The problem here is one of mixed chemistry. The target presents a surface built largely of β-strands, where greasy side chains sit among polar and charged ones and stretches of backbone can still form hydrogen bonds. A good binder has to bury the greasy parts without leaving polar groups unsatisfied. The target is a Wzt C-terminal domain-containing protein from bacteria, and the binder is a nanobody, numbered sequentially along its chain.

Target sequence: MASSVSKETKQSKDLKLELLYTLFCDDVRLEVGNKLSLMGVFQNIMVQQLPVSLIKFAVVNHWQGEGEYLSEVRILTPDRKLPVVVSQPTRFEIASRGFADNISFFVNVTFPSAGEYWVQTLINSNLFDEQPLTITDGRESPPMGSSDVVH

Starting nanobody sequence: EVQLVESGGGLVQPGGSLRLSCAASGRTFSSYIMAWFRQAPGQEREFVAGISRDGVLTLYADSVRGRFTNSRDNSKNTLYLQMNSLRAEDTAVYYCAALEGGRALIIPLGRGSYYWGQGTLVTVSS

Structure prediction before any mutation:
Amino acid sequence: MASSVSKETKQSKDLKLELLYTLFCDDVRLEVGNKLSLMGVFQNIMVQQLPVSLIKFAVVNHWQGEGEYLSEVRILTPDRKLPVVVSQPTRFEIASRGFADNISFFVNVTFPSAGEYWVQTLINSNLFDEQPLTITDGRESPPMGSSDVVH
Amino acid sequence: EVQLVESGGGLVQPGGSLRLSCAASGRTFSSYIMAWFRQAPGQEREFVAGISRDGVLTLYADSVRGRFTNSRDNSKNTLYLQMNSLRAEDTAVYYCAALEGGRALIIPLGRGSYYWGQGTLVTVSS
């Protein structure tokens, strides 16, 4: 039996890249010196109707490392089968032992249903990280109580 | 690839106004997210304003918000920066930048994969 499988294939490009955080927020302000202020940080959104469209929000990735990379951010439905929104692949670079920020603004994104959506960050077309974004239907109160009073 | 040429820089007194233009040629202008950056002597290049492909989403550095207006005319392949209430600290070389984009407005603050113009000098001095 062929037991001579080479271990040299393991010498692929070593990624010196760490994702220190990913945050979702309503807006980003860029301060003097390219510093960031993240406005309205969230992990879930309560809505009064579905489907719902978010007018604008941001996904912020904060990186440490070195090298050049292609980054993509996409949001998938809870079953991970369909994209809700995707960004274009975007090249970024980090100087040796440096930091980088990627700000991805999305506009008019429609969420068809409540659930845990998946915000994925890809590096060089490979899944690097994913975080849940929860859309909660604020109309999930007891169905009979409030319907007895119509105004 | 896209070629970018800035114009409209010059000398202006504090409180004055300038309008910068960035003419694009080459690849389709409407496929790019567009941005303005500036660089003062001895400083790192800093973000000023960004605008989505369709012009609907804009982002401004806090130091210029309310004073500068970024806009685009895709029929003329031109990006504009209207600068009002200019201050001495606005003195810099202003660069037009283009990034291929989709529905998202993506602003890499590191180096990014921007196509850059040559820059236009704005001097605010009394």

On the target, L30, F105 and V107 offered greasy contacts, with charged R29 and E31 and polar N34, T90 and S104 nearby. In the starting model, the nanobody's CDR3 ran along the strands, pairing backbone to backbone with target residues R91, D101, I103 and F105. CDR2 supplied L57 and L59, and framework residues R45 and F47 made backbone hydrogen bonds to N34.

All structures and outcomes below were computed, not measured, so any "effect on binding" is a model's forecast. Whether any of these nanobodies really binds is unknown. Each design was compared with the baseline, meaning the best design up to that point.

## Design 1: G101→N / L109→I

Both substitutions fell in CDR3. G101 made only glancing contact with the target's Q88. L109 was more deeply involved: it packed against L30 and I103 and paired through its backbone with D101.

The double substitution was inferior by the score, and the baseline stayed as it was. The model placed neither new side chain reliably, so no new contacts can be read. Isoleucine is as greasy as leucine but differently branched, which may have suited the L109 pocket less well. Because the two changes came together, neither can be blamed alone.

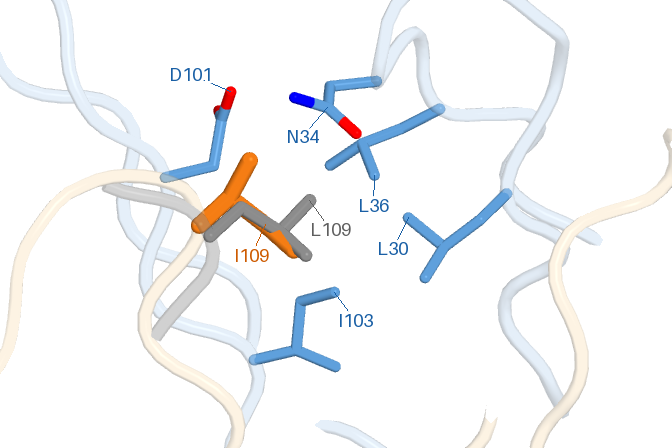
L109→I, with the old side chain in gray, the new one in orange, and target residues L30, N34, L36, D101 and I103 in blue. Throughout, dashed lines are the polar contacts of just the one model drawn; the description keeps to bonds found in a majority of the models.

## Design 2: R111→K / S113→K

R111, in CDR3, had no steady contact with the target. S113, close to the end of the same loop, bonded to R91 twice: backbone to backbone, and from its side chain to the R91 backbone.

This design was expected to reduce affinity, and it was not carried forward. Again the new side chains had no dependable placement. R111→K kept a positive charge, whereas S113→K introduced one near the target's own positive R91. That repulsion is a plausible reason, though the pair was not separated.

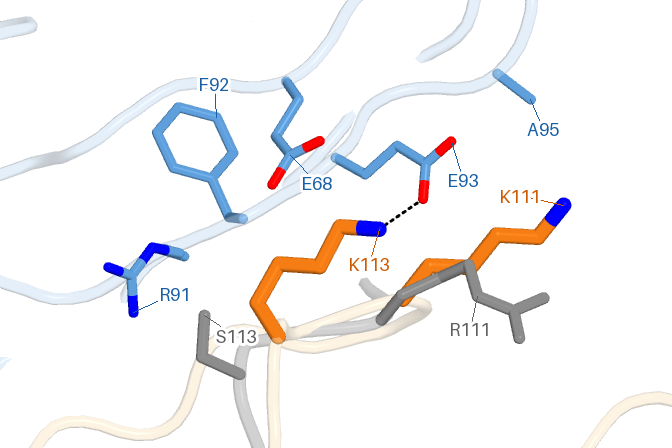
S113→K and R111→K, with target residues E68, R91, F92, E93 and A95.

## Design 3: L59→G / L105→W

L59, in CDR2, packed on the target's L30 and F105. L105, in CDR3, also packed on F105 and paired with its backbone. One substitution removed a side chain and the other installed a much larger one.

By the score, the result was inferior to the baseline, which was kept. No trustworthy contacts were modelled for G59 or W105. Glycine cannot replace leucine's greasy contact, and tryptophan may be too bulky, but this design cannot say which mattered more.

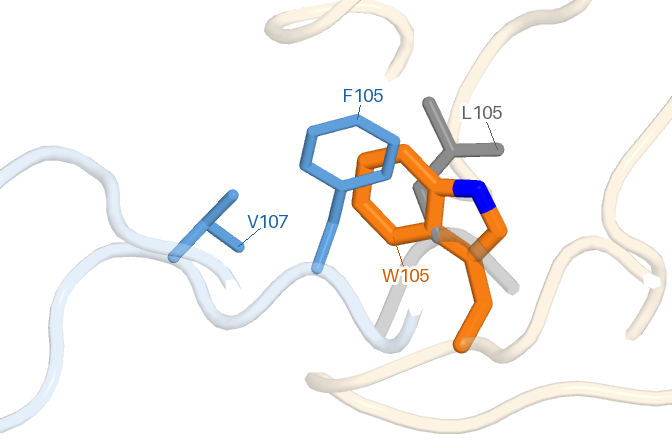
L105→W, with target residues F105 and V107.

## Design 4: L59→H

Here position 59 changed alone. The baseline still had L59, packed on L30 and F105.

The single substitution was superior by the score, so H59 joined the baseline. In the model, H59 still packed on F105, while its side chain gained a hydrogen bond to the backbone of V28. The contact with L30 was gone. A likely reason is that histidine is both aromatic and polar, so it could keep a greasy contact while satisfying a backbone group.

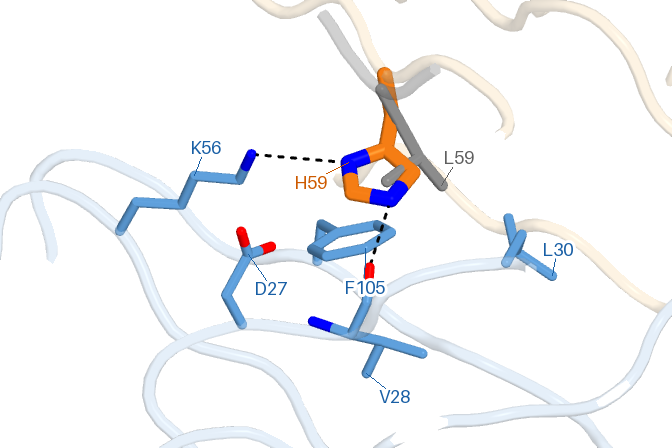
L59→H, with target residues D27, V28, L30, K56 and F105.

## Design 5: S113→R

S113 was still serine in the baseline, and its side chain hydrogen-bonded to the backbone of R91. This substitution put a long, positively charged side chain there.

It was far inferior by the score, and S113 was retained. The model gave no reliable position for R113. As with lysine earlier, the probable difficulty was added bulk and positive charge beside R91, and this time no second substitution clouded the comparison.

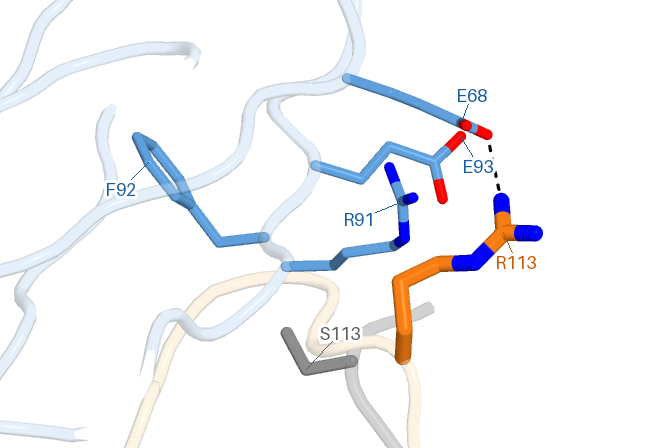
S113→R, with target residues E68, R91, F92 and E93.

## Design 6: G112→A

G112, next to S113 in CDR3, only grazed R91 and E93. Alanine adds a single methyl group.

The change was expected to enhance affinity, and A112 entered the baseline alongside H59. Yet the modelled contact remained slight, now with E93 alone. The listed contacts do not explain the gain.

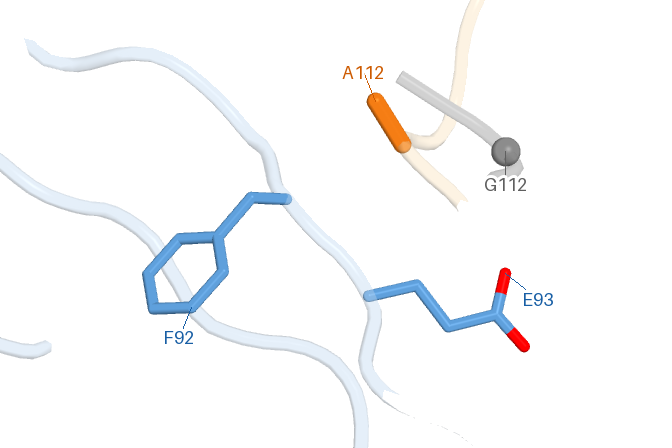
G112→A, with target residues F92 and E93.

## Design 7: L109→Q / G110→Q

L109 now packed on L30, L36 and I103, and still paired through its backbone with D101. Its neighbor G110 lightly touched E93, F99, A100 and D101. Both became glutamine, which is longer and polar.

The design was far inferior by the score, and neither glutamine was kept. Neither had a dependable modelled position. Placing a polar side chain where L109 had been among greasy residues is a likely cost, but the added bulk at G110 may have contributed too.

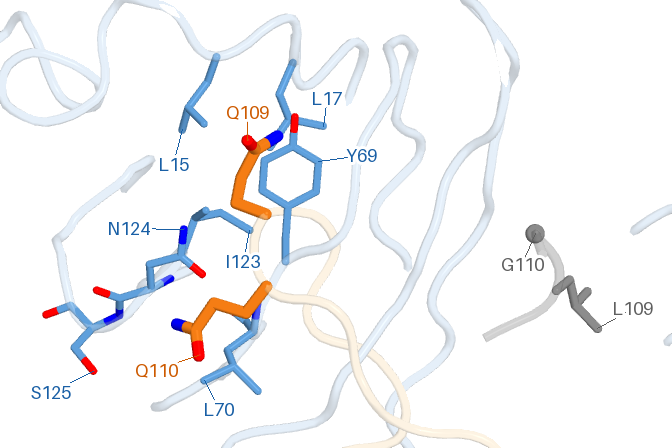
L109→Q and G110→Q, with the variant laid onto the earlier design's pose and target residues L15, L17, Y69, L70, I123, N124 and S125 drawn.

## Design 8: L109→F

This substitution tested L109 by itself, against the same L30, L36 and I103 contacts and the same backbone pairing with D101. Phenylalanine stays greasy but is larger and aromatic.

Affinity was expected to fall sharply, so the baseline kept L109. F109 could not be placed with confidence. Since greasiness was preserved, the larger ring was probably a poor fit for the space leucine had filled.

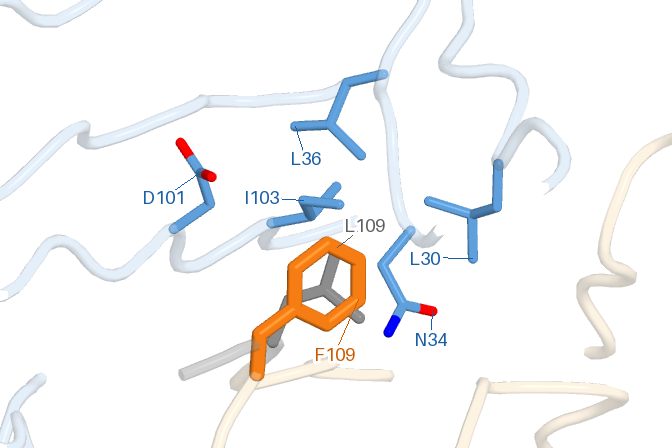
L109→F, with target residues L30, N34, L36, D101 and I103.

## Design 9: I106→N

I106, in CDR3, packed on T90 and S104, two target residues with polar hydroxyl groups. Asparagine exchanged its greasy side chain for a polar one.

Against the baseline, this design was inferior by the score, and I106 stayed. N106 did form a hydrogen bond to S104, and A112 gained a backbone hydrogen bond to R91 and packing on E93. However, position 106 no longer packed on T90. The new polar contacts perhaps did not repay that loss.

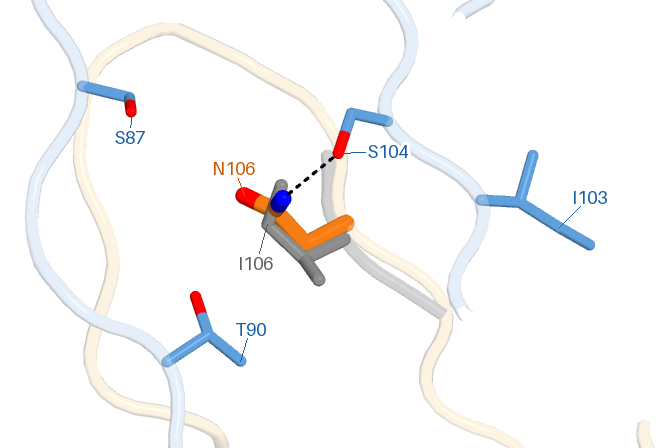
I106→N, with target residues S87, T90, I103 and S104.

## Design 10: P108→N

P108, also in CDR3, only brushed T90, R91, F92, D101 and N102. Its replacement, asparagine, has a side chain that can form hydrogen bonds.

This design was superior by the score, and N108 was added to the baseline. The N108 side chain bonded to the backbone of R91 and to N102. Elsewhere, A104 gained packing on S87, L109 on N34, and S113 on F92. The simplest inference is that a polar side chain suited this polar stretch better than proline, which has no side-chain group for hydrogen bonding.

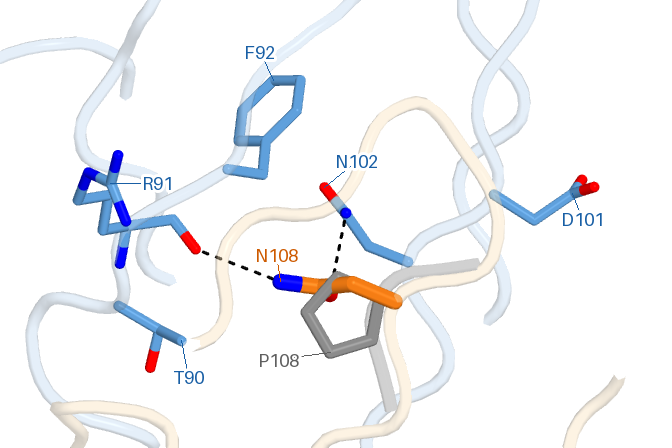
P108→N, with target residues T90, R91, F92, D101 and N102.

## Design 11: L57→I / I106→N

I106→N returned, now on a baseline containing N108 and paired with a change in CDR2. L57 packed on V107, and I106 packed on T90 and S104.

The combination was superior by the score, and both substitutions were carried forward. I57 still packed on V107. N106 bonded to S104 while keeping its contact with T90, which it had lost in the earlier attempt. N108 gained a hydrogen bond to T90 and packing on F92. There were losses as well: A104 from S87, L109 from I103, and the S113 side-chain bond to the backbone of E93. The result may reflect L57→I, the N108 background, or both; L57→I was never tested alone.

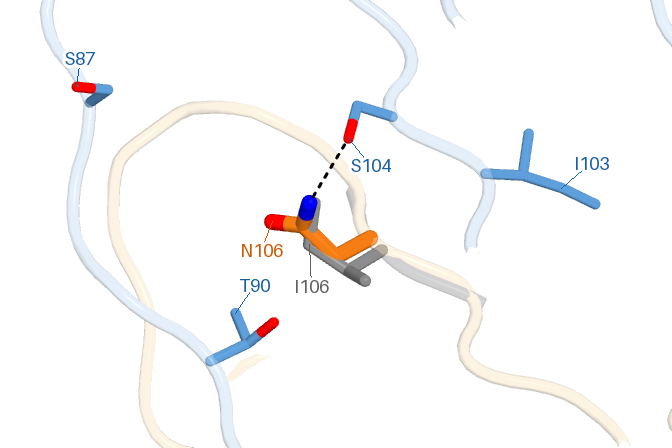
I106→N, with target residues S87, T90, I103 and S104.

## Design 12: N108→P

This substitution restored proline at 108 while leaving the rest of the baseline intact. N108 had hydrogen bonds to T90 and the backbone of R91, and packed on F92 and N102.

The reversal was far inferior by the score, so N108 remained. P108 only skimmed R91, F92, D101 and N102. Loss of the asparagine's hydrogen bonds is the likely reason, in agreement with the earlier P108→N result.

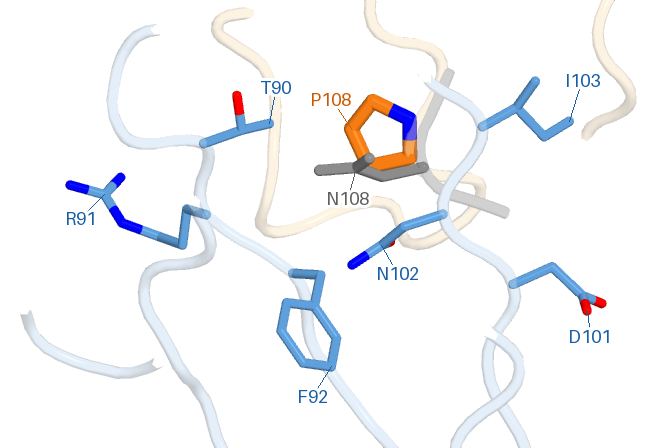
N108→P, with target residues T90, R91, F92, D101, N102 and I103.

## Design 13: G101→H

G101 lightly touched Q88, P89 and T90. Histidine brought a ring to a position that had no side chain.

It was expected to reduce affinity by a large margin, and G101 was kept. H101 had no reliable modelled placement. Crowding is a reasonable guess, but the contacts do not settle it.

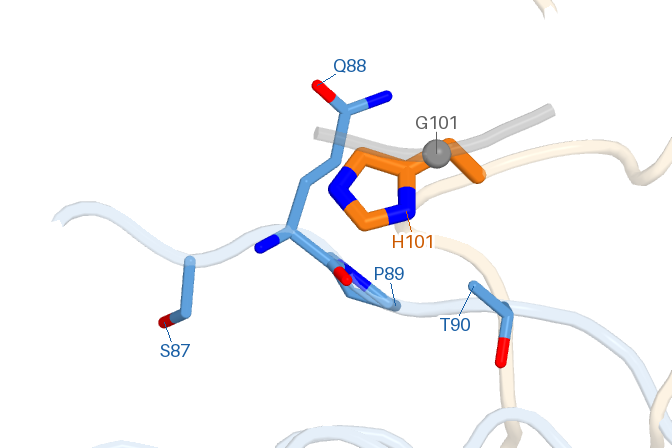
G101→H, with the variant laid onto the earlier design's pose and target residues S87, Q88, P89 and T90 drawn.

## Design 14: H59→L

This reversed the substitution at 59. By now H59 hydrogen-bonded to K56 as well as to the V28 backbone, and packed on F105.

Leucine was far inferior by the score, leaving H59 in the baseline. No dependable contacts were modelled for L59. Leucine can pack but cannot form side-chain hydrogen bonds, which probably accounts for the drop.

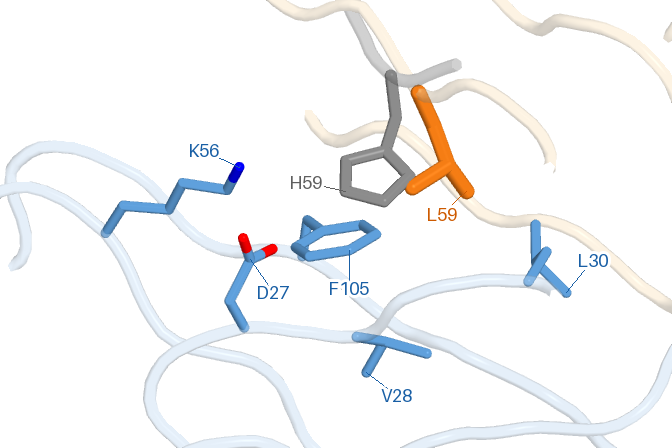
H59→L, with target residues D27, V28, L30, K56 and F105.

## Design 15: L105→F

L105 packed on the target's F105 and paired with its backbone. Phenylalanine offered a larger, aromatic side chain.

The substitution was far inferior by the score, and L105 stayed. The binder's new F105 was not placed reliably. Excess size is again the likeliest cause, now without a companion change.

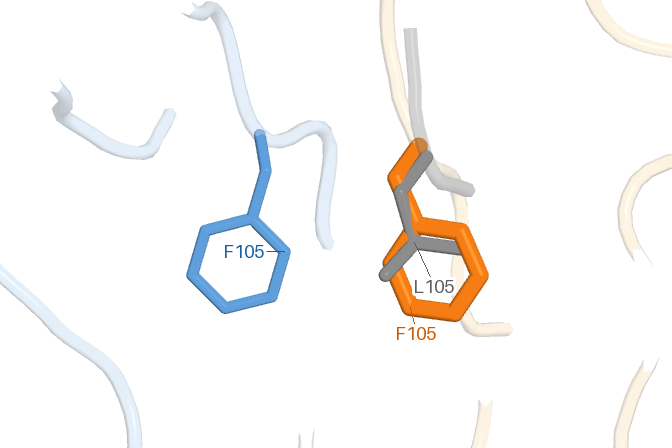
L105→F, with target residue F105.

## The final design

The best design was the baseline left standing after these comparisons. It carried L57→I, L59→H, I106→N, P108→N and G112→A, and was far superior to the starting nanobody by the score.

Final nanobody sequence: EVQLVESGGGLVQPGGSLRLSCAASGRTFSSYIMAWFRQAPGQEREFVAGISRDGVITHYADSVRGRFTNSRDNSKNTLYLQMNSLRAEDTAVYYCAALEGGRALNINLGRASYYWGQGTLVTVSS

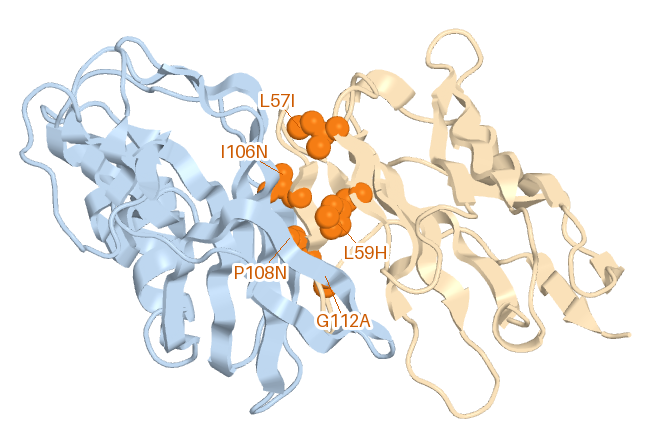
The whole final complex, with the target in pale blue, the binder in pale orange, and the side chains that differ from the start as orange spheres.

## What this target wants from a binder

The predictions favor a greasy core with polar side chains set around it. L109 and L105 formed much of that core. Every replacement tried at either position lowered the score, and the single changes to phenylalanine did so strongly. Leucine-sized, greasy side chains are therefore the safer choice, and larger rings are best avoided.

Position 59 favored histidine, which could pack on the target's F105 and also form hydrogen bonds. Position 108 favored asparagine over proline in both directions of the exchange, in keeping with its polar surroundings near T90, R91 and N102.

Position 106 depended on context: asparagine was unfavorable alone but acceptable alongside N108 and I57. I57 kept a greasy contact with V107, though its separate contribution remains unknown.

Small residues also mattered. The predictions favored serine at 113 over long, positive side chains near R91, and glycine at 101 over histidine. Alanine at 112 helped for reasons the contacts do not show. The framework contacts from R45, F47 and D62 were never varied, so keeping them is the cautious course, not a tested rule.